Q: Which surface does this antibody Fv cover on its target, a ubiquitin-like domain-containing protein from a Nitrososphaeria archaeon?

The target sequence: MGCPWFLVLSTELRVVVVPLVGRPRRIVVETDPRAPVSSLKEAVCRLLNLPVESFRLAFRGRVLSDSASLEEEGVREGESYYLFPGVVGG

The starting binder: VH: EVQLQQSGPELVKPGASVKISCKASGYDFTFSFINWMKQSPEKSLEWIGEIFAYNDDTTDNQKFKAKATLTVDKSSSTAYMQLKSLTSEDSAVYYCARAGFNYWGQGTSVTVSS VL: DIVLTQSPASLAVSLGQRATISCRASESLDPDLGGSVQWYQQKPGQPPKVLIYAAEILNSGVPARFSGSGSGTDFSLNIHPVEEDDIAMYFCQQRDNKLLTFGGGTKLEIK

Modelled complex:
Amino acid sequence: MGCPWFLVLSTELRVVVVPLVGRPRRIVVETDPRAPVSSLKEAVCRLLNLPVESFRLAFRGRVLSDSASLEEEGVREGESYYLFPGVVGG
Amino acid sequence: EVQLQQSGPELVKPGASVKISCKASGYDFTFSFINWMKQSPEKSLEWIGEIFAYNDDTTDNQKFKAKATLTVDKSSSTAYMQLKSLTSEDSAVYYCARAGFNYWGQGTSVTVSS
Amino acid sequence: DIVLTQSPASLAVSLGQRATISCRASESLDPDLGGSVQWYQQKPGQPPKVLIYAAEILNSGVPARFSGSGSGTDFSLNIHPVEEDDIAMYFCQQRDNKLLTFGGGTKLEIK
Repeated sequence: MGCPWFLVLSTELRVVVVPLVGRPRRIVVETDPRAPVSSLKEAVCRLLNLPVESFRLAFRGRVLSDSASLEEEGVREGESYYLFPGVVGG
Repeated sequence: EVQLQQSGPELVKPGASVKISCKASGYDFTFSFINWMKQSPEKSLEWIGEIFAYNDDTTDNQKFKAKATLTVDKSSSTAYMQLKSLTSEDSAVYYCARAGFNYWGQGTSVTVSS
Repeated sequence: DIVLTQSPASLAVSLGQRATISCRASESLDPDLGGSVQWYQQKPGQPPKVLIYAAEILNSGVPARFSGSGSGTDFSLNIHPVEEDDIAMYFCQQRDNKLLTFGGGTKLEIK
């Protein structure tokens, strides 16, 4: 049956990504706060076989900027972020 | 804009090696996954492997493990694939692509002729 | 390794008709592990582009005349109505944890 997935890109920051496609699940990602938001999307989309550029990340309704670092967007330890299909553009 | 620019076509003799480059621009390469594919003349696609630019970790299709070596140079945002001990069966178009496969390089033709 | 078998290998369809392309996986694809297919279109001299992901979801910018369906081992791509711009190779693809595999491809031509 489905298990939670763990992705380790770095060990400096742990966040949870919740995809809004497919079955509900939580993906724990350990990463680097200096990494761009796009890297978090890329890692999760890679795991889930999804086209990365068709997805966006959000926190409490705010869409995060792909080119900003996780720390610049205020990404914090242990918080949950939602991955969902979106229209490309700004 | 995101772009992957591959090196130009290669015409080589059997037994030689070739190193194909894939230069990324328009995004932060350092946490990127780059995939490599072979498309034979009969158009079938095969996945060769993937490299994570951050730590150089690779995941390889076992079929290509002895044939292809994947590397990155983070300072130039460039991924490389070296193909060795070339035979006519290695004649193909080779592609790089970001994970998610929305962005592909333009392809590099490798022709191995005696 | 999971093998994807596409059929037919080539298909000729009149403008305005329906084209259907099949992709069969050698093992059931697990939806919890990305267990579904992506569909790609490749025009001559170009790299492939994603049409459909998660078996049935249209990628951004893809016309609604493309649709996908299926689960487990049996998947299909449907094009209706077929237009001249649809002359291309079509591939299914899956990733099963570590490995990516592609179907053998289907060439679509217009009669």

A: It covers the helical stretch bearing Glu42 and Arg46, the segment from Asn49 to Phe55, and a loop carrying Arg23 and Arg25. All structures and binding effects here, however plausible, are predictions rather than measurements. Binder residues are marked HC (heavy chain) or LC (light chain), unmarked residues are the target's, and numbering runs sequentially along each chain.

Q: Good or bad for binding: HC Phe31 to Tyr with HC Phe33 to Trp?

A: Good, by prediction, and both replacements are kept. HC Tyr31 still lies against Ala35 and Ser39, and trades Asp32 for Leu9 and Pro36. HC Trp33 meets Glu42, Ala43 and Arg46 as phenylalanine does. Either replacement could account for the gain.

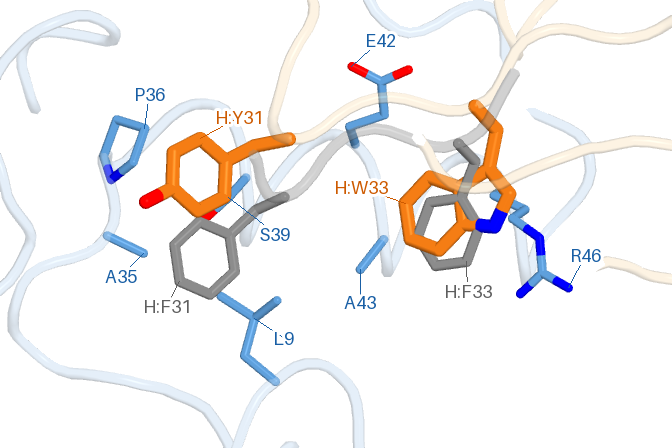
HC Phe31 to Tyr and HC Phe33 to Trp, old side chains gray and new ones orange, with target residues including Leu9, Pro36 and Arg46 in blue. Dashes in these pictures mark polar contacts in a single prediction; the discussion ignores those that don't recur across predictions.

Q: What happens to binding in the candidate adding HC Ala99 to Thr and LC Gly34 to Ser?

A: It is predicted to go up, and both carry forward. HC Ala99 simply rests against Glu42, whereas threonine hydrogen-bonds to it and reaches Cys45, Arg46 and Val52. LC position 34 only grazes the target either way, so threonine is the likelier contributor, though its effect is not isolated.

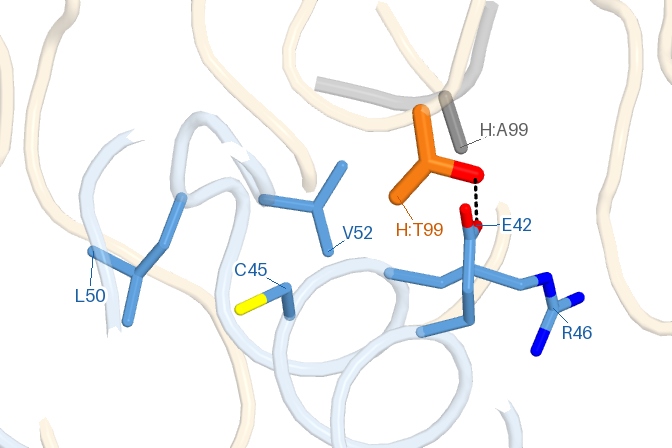
HC Ala99 to Thr, with target Glu42, Cys45, Arg46 and Val52.

Q: Should HC Phe52 to Tyr with LC Pro31 to Tyr be avoided?

A: Not necessarily; the pair is predicted to be about neutral. HC position 52 lets go of Val8 and Leu9. LC position 31 keeps Arg23 but loses its backbone hydrogen bond to Arg25, which gains a salt bridge with LC Asp32. These changes may cancel, and neither replacement is kept.

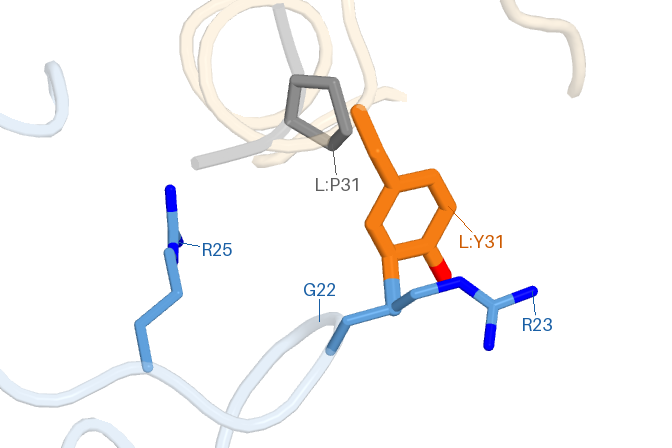
LC Pro31 to Tyr, with target Gly22, Arg23 and Arg25.

Q: What happens to affinity when HC Gly100 to Leu, LC Gly35 to Leu and LC Ile57 to Thr enter the best design so far?

A: Predicted affinity falls sharply, and no reliable complex emerges. HC Gly100 sits beside Leu50, Pro51 and Val52, perhaps with little room for a side chain. LC Ile57 offers Val21 a nonpolar partner, while LC Gly35 has no stable contact. Like any weaker candidate, this one is discarded.

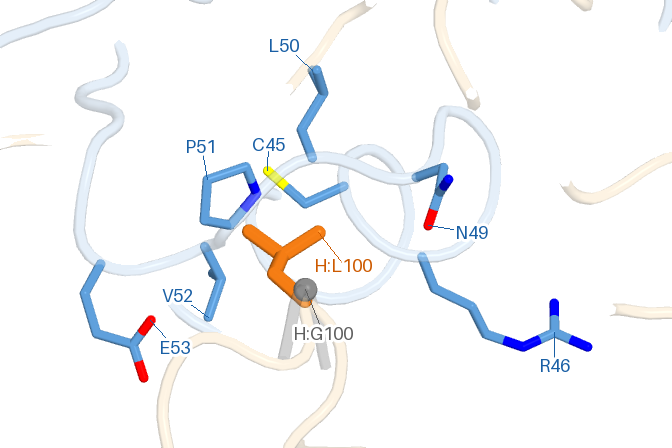
HC Gly100 to Leu, overlaid on the earlier pose near target Leu50, Pro51 and Val52.

Q: Suppose HC Glu50 to Lys and LC Gln93 to Ser are introduced. What happens to binding?

A: It is expected to weaken greatly, with the binder's placement uncertain. HC Glu50 forms a salt bridge with Arg46, which lysine would probably repel. Serine may also be too short to preserve the hydrogen bond from LC Gln93 to Asn49.

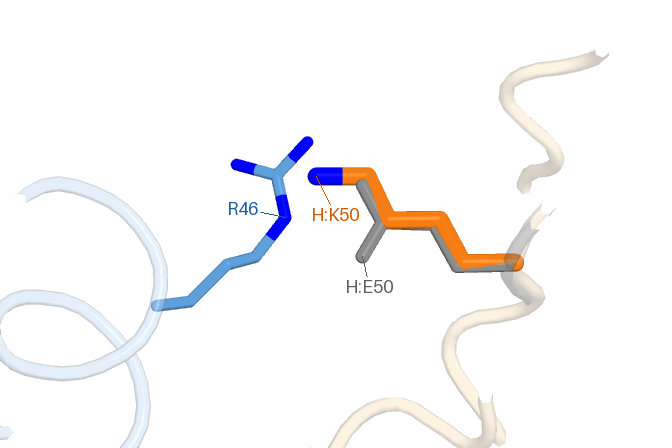
HC Glu50 to Lys, overlaid on the earlier pose near target Arg46.

Q: Does HC Arg98 to His with LC Lys98 to Trp impair binding?

A: Yes, severely in the prediction, which gives no trustworthy arrangement. HC Arg98 pairs with the acidic Glu42 and Glu53, a job that shorter, mostly uncharged histidine probably cannot do. LC Lys98 only brushes Arg46, though tryptophan's bulk could matter too.

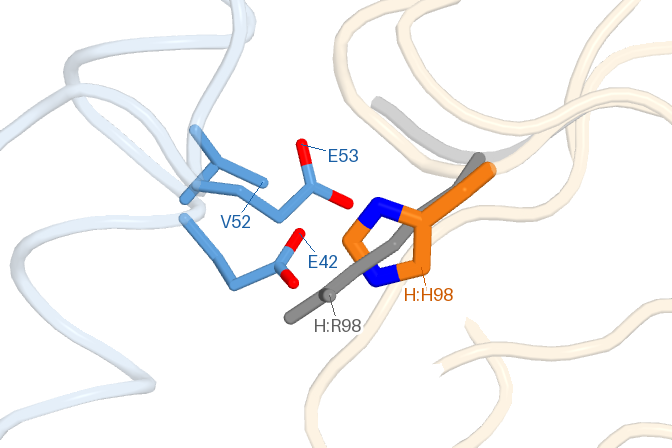
HC Arg98 to His, overlaid on the earlier pose near target Glu42, Val52 and Glu53.

Q: Good or bad for binding: HC Gly100 to Phe with LC Gly35 to Tyr?

A: Very bad, as modelled. Unlike the glycines, both rings settle against the target: HC Phe100 on Glu42 and Leu50 through Val52, LC Tyr35 on Gly22 and Arg23. But HC Arg98 loses its packing against Val52 and Glu53, and HC Thr99 leaves Cys45. The added bulk may disturb more valuable neighbours.

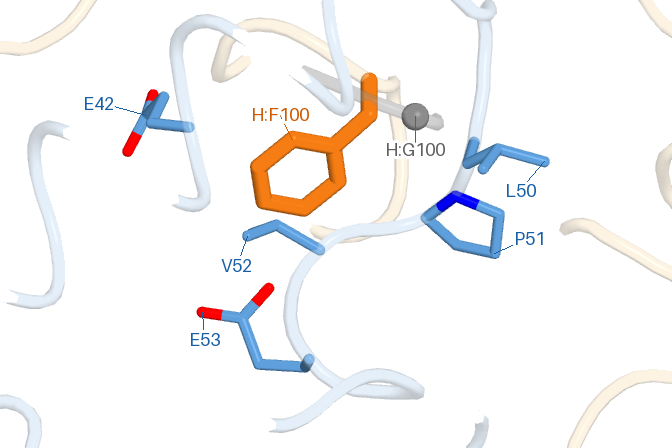
HC Gly100 to Phe, with target Glu42, Leu50, Pro51 and Val52.

Q: What happens to binding in the candidate with HC Arg98 to Gln and HC Tyr103 to Phe?

A: Computed binding goes far down, leaving no dependable structure. Glutamine lacks the charge for salt bridges to Glu42 and Glu53, a plausible cause. HC Tyr103, which leans on Glu53, also loses its hydroxyl.

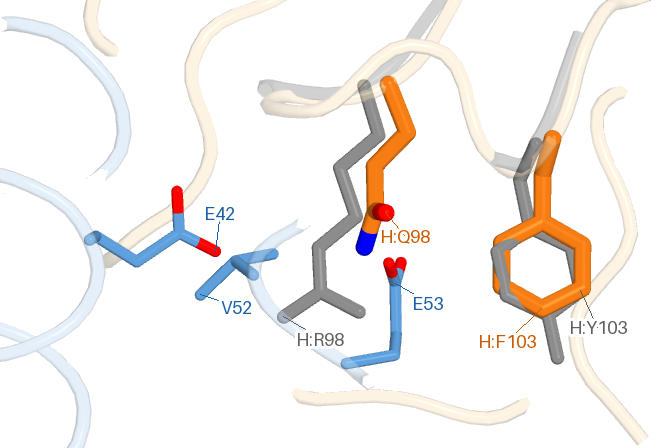
HC Arg98 to Gln and HC Tyr103 to Phe, overlaid on the earlier pose near target Glu42 and Glu53.

Q: Should the combination of HC Trp33 to Phe, HC Asp57 to Val and HC Asn102 to Ser be avoided?

A: No, it boosts predicted binding, and all three are kept. HC Asp57 has no lasting partner, but valine nestles against Trp5 and Phe6, a sensible hydrophobic match. The restored HC Phe33 keeps Arg46 and exchanges Glu42 and Ala43 for Leu7, while HC Ser102 retains Pro51 and adds Glu53. HC Asn55 and HC Thr99 also gain hydrogen bonds to the backbones of Phe6 and Val52, respectively. No single replacement can take the credit.

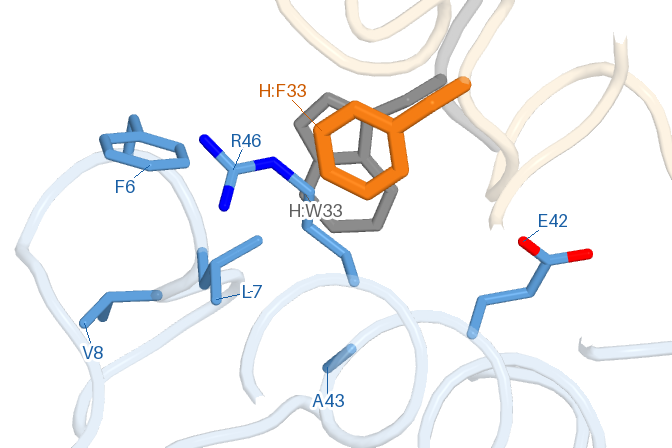
HC Trp33 to Phe, with target Leu7, Glu42, Ala43 and Arg46.

Q: What happens to affinity when HC Tyr54 to Asp and LC Leu58 to Arg are introduced?

A: Modelled affinity falls. HC Tyr54 covers Leu9, and the small, charged aspartate does not. Nearby contacts with Phe6 and Leu7 vanish too. LC position 58 has no stable contact either way, which points tentatively to the lost ring.

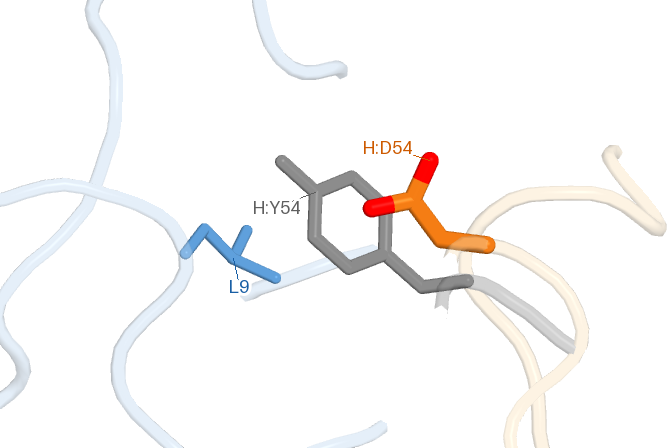
HC Tyr54 to Asp, with target Leu9.

Q: Suppose a candidate carries HC Arg98 to Phe, HC Thr99 to Leu and HC Ser102 to Phe. How does it bind?

A: Far more weakly, the prediction says, with no credible placement. The existing residues supply salt bridges, hydrogen bonds and packing around Glu42, Val52 and Glu53. Bulky hydrophobic groups would probably leave those acids without polar partners.

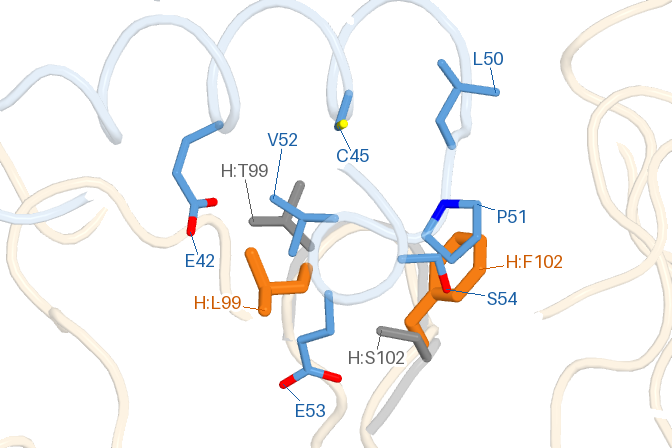
HC Thr99 to Leu and HC Ser102 to Phe, overlaid on the earlier pose near target Glu42, Val52 and Glu53.

Q: Does HC Ser102 to Thr with LC Arg95 to Phe impair binding?

A: Yes, predicted binding suffers badly, and the binder shifts. HC position 102 swaps packing on Pro51 and Glu53 for a hydrogen bond to Glu53. LC position 95 keeps Asn49 but loses Arg46, and hydrogen bonds to the Phe6 and Val52 backbones disappear. Removing a positive charge beside Arg46 looks attractive, but any benefit seems outweighed.

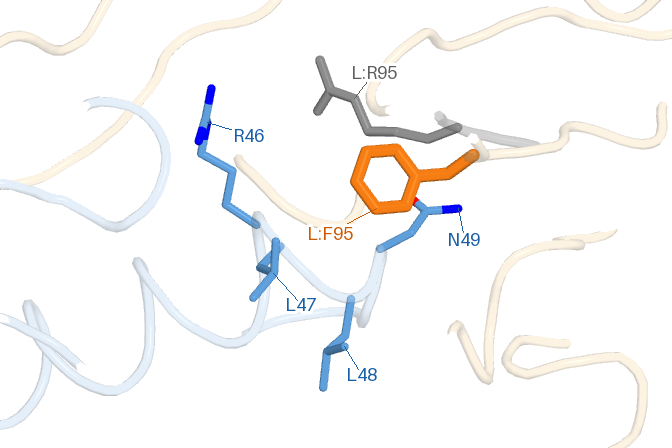
LC Arg95 to Phe, with target Arg46 and Asn49.

Q: Good or bad for binding: HC Phe33 to Lys with LC Leu33 to Lys?

A: Very bad, by computation, and the new contacts cannot be determined. HC Phe33 lies against Leu7 and Arg46, and LC Leu33 against Met1. Lysines would bring charge to nonpolar contacts and might repel Arg46.

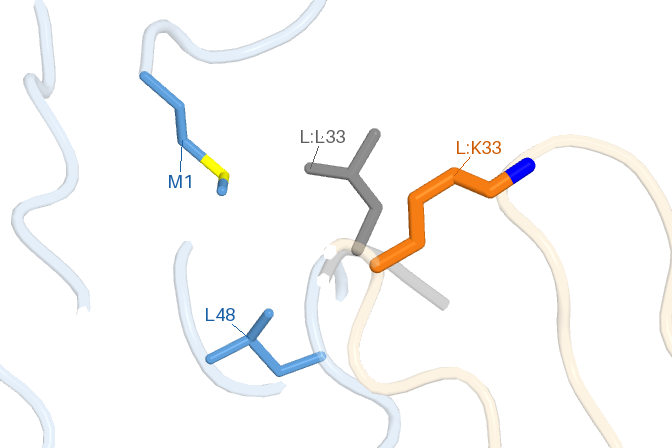
LC Leu33 to Lys, overlaid on the earlier pose near target Met1 and Leu48.

Q: What happens to binding in the candidate with HC Thr99 to Leu and LC Asp32 to Trp?

A: It is predicted to drop steeply. HC Leu99 touches Glu42 and Arg46 but lacks threonine's hydrogen bonds to Glu42 and the Val52 backbone. LC Trp32 rests on Arg23 and Arg25 without aspartate's salt bridge or backbone hydrogen bond. Packing appears a poor substitute for these polar links.

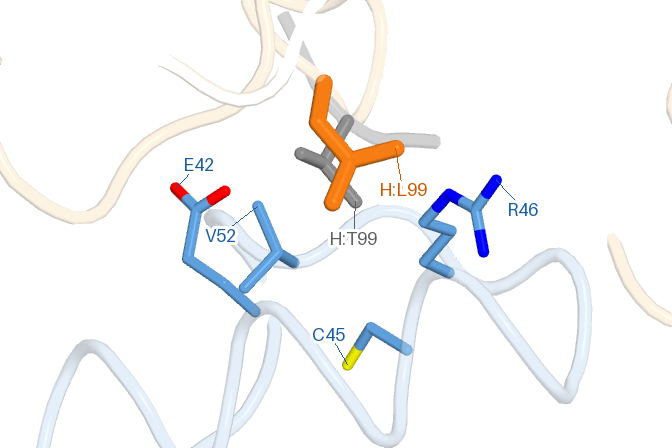
HC Thr99 to Leu, with target Glu42, Cys45, Arg46 and Val52.

Q: Should HC Ser32 to Asn with LC Tyr53 to Arg be avoided?

A: Yes, modelled binding drops greatly, and the binder moves. HC Asn32 still touches Glu42 but loses serine's hydrogen bond. LC Tyr53, a framework residue, spans Leu50, Pro51 and Phe55, whereas arginine keeps only Pro51 and probably suits this hydrophobic patch poorly.

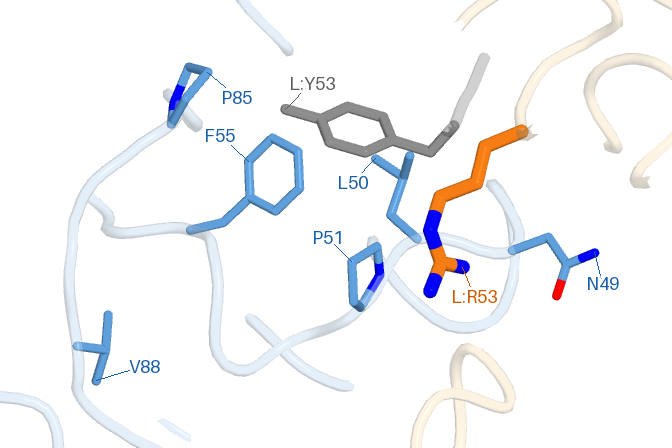
LC Tyr53 to Arg, with target Leu50, Pro51 and Phe55.

Q: What happens to affinity when LC Tyr53 to Arg comes with LC Ser36 to Phe?

A: Expected affinity falls heavily, and no convincing complex forms. The ring over Leu50, Pro51 and Phe55 is again missing. A bulky side chain might also upset the backbone hydrogen bond between LC Ser36 and Asn49, so the blame stays shared.

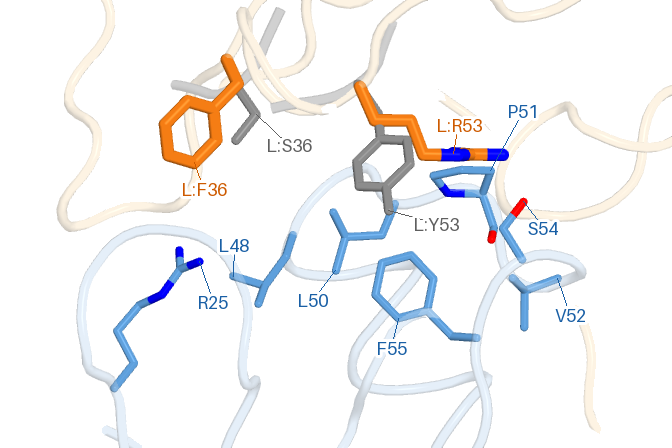
LC Tyr53 to Arg and LC Ser36 to Phe, overlaid on the earlier pose near target Leu48, Leu50 and Phe55.

Q: Suppose HC Tyr27 to Asn, HC Tyr54 to Leu and HC Ser102 to Gln are introduced. What follows?

A: Much weaker predicted binding, with the docking unresolved. HC Tyr27 only skims Glu42, HC Tyr54 covers Leu9, and HC Ser102 fits against Pro51 and Glu53. Lost rings or crowding by glutamine could each contribute.

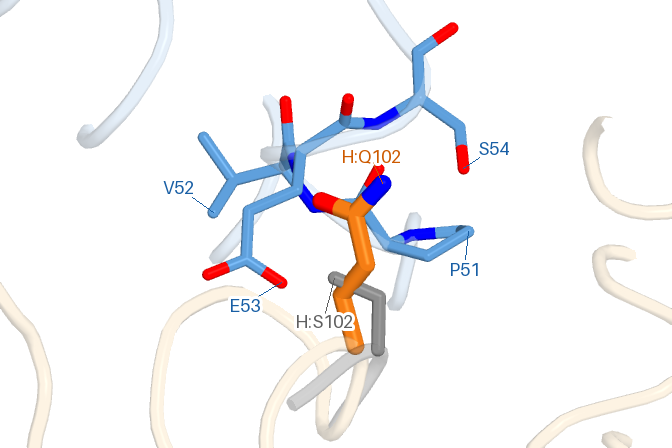
HC Ser102 to Gln, overlaid on the earlier pose near target Pro51 and Glu53.

Q: Does HC Tyr54 to Leu with LC Asp96 to Lys impair binding?

A: Yes, computed binding is impaired. Unlike tyrosine, HC Leu54 hardly reaches Leu9, and contacts with Phe6 and the Val52 backbone are lost. LC position 96 has no consistent partner before or after. Hydrophobicity alone seems insufficient at HC position 54, although the LC charge reversal may contribute.

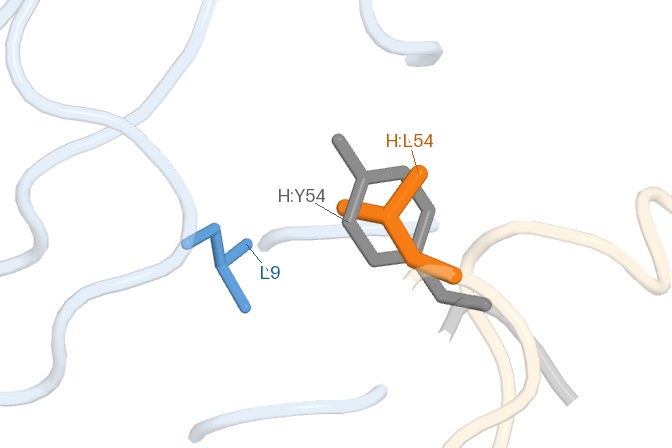
HC Tyr54 to Leu, with target Leu9.

Q: Which design is best overall?

A: The one carrying HC Phe31 to Tyr, HC Asp57 to Val, HC Ala99 to Thr, HC Asn102 to Ser and LC Gly34 to Ser. It is predicted to bind far better than the start, with a confidently modelled interface.

Its sequence: VH: EVQLQQSGPELVKPGASVKISCKASGYDFTYSFINWMKQSPEKSLEWIGEIFAYNDVTTDNQKFKAKATLTVDKSSSTAYMQLKSLTSEDSAVYYCARTGFSYWGQGTSVTVSS VL: DIVLTQSPASLAVSLGQRATISCRASESLDPDLSGSVQWYQQKPGQPPKVLIYAAEILNSGVPARFSGSGSGTDFSLNIHPVEEDDIAMYFCQQRDNKLLTFGGGTKLEIK

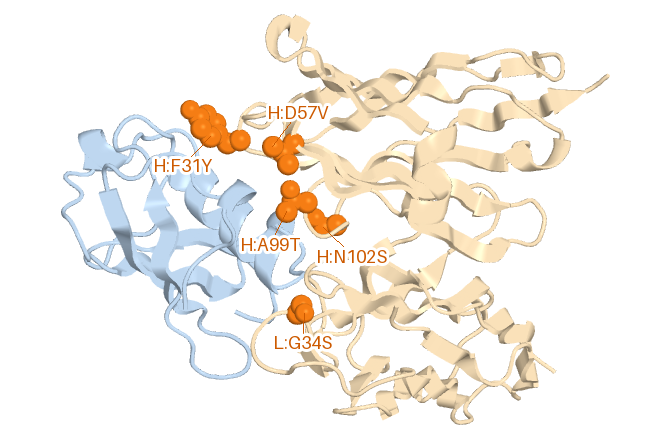
The whole final complex, target pale blue and binder pale orange, with side chains that differ from the start as orange spheres.

Q: What does this target want from a binder?

A: The predictions favor matched charges: HC Arg98 for Glu42 and Glu53, HC Glu50 for Arg46, and LC Asp32 for Arg23. Small hydroxyl side chains at HC positions 32 and 99 suit Glu42, while LC Gln38 and LC Gln93 hydrogen-bond to Asn49.

Around these, they favor rings at HC positions 31, 33, 52 and 54, against Phe6, Leu7 and Leu9. Nonpolar HC Val57 suits Trp5 and Phe6, and LC Tyr53 suits Leu50, Pro51 and Phe55.

They disfavor bulk at HC positions 99, 100 and 102, charged residues on the hydrophobic patches, and giving up salt bridges for packing. Because every candidate combines replacements, each single-position preference remains an inference.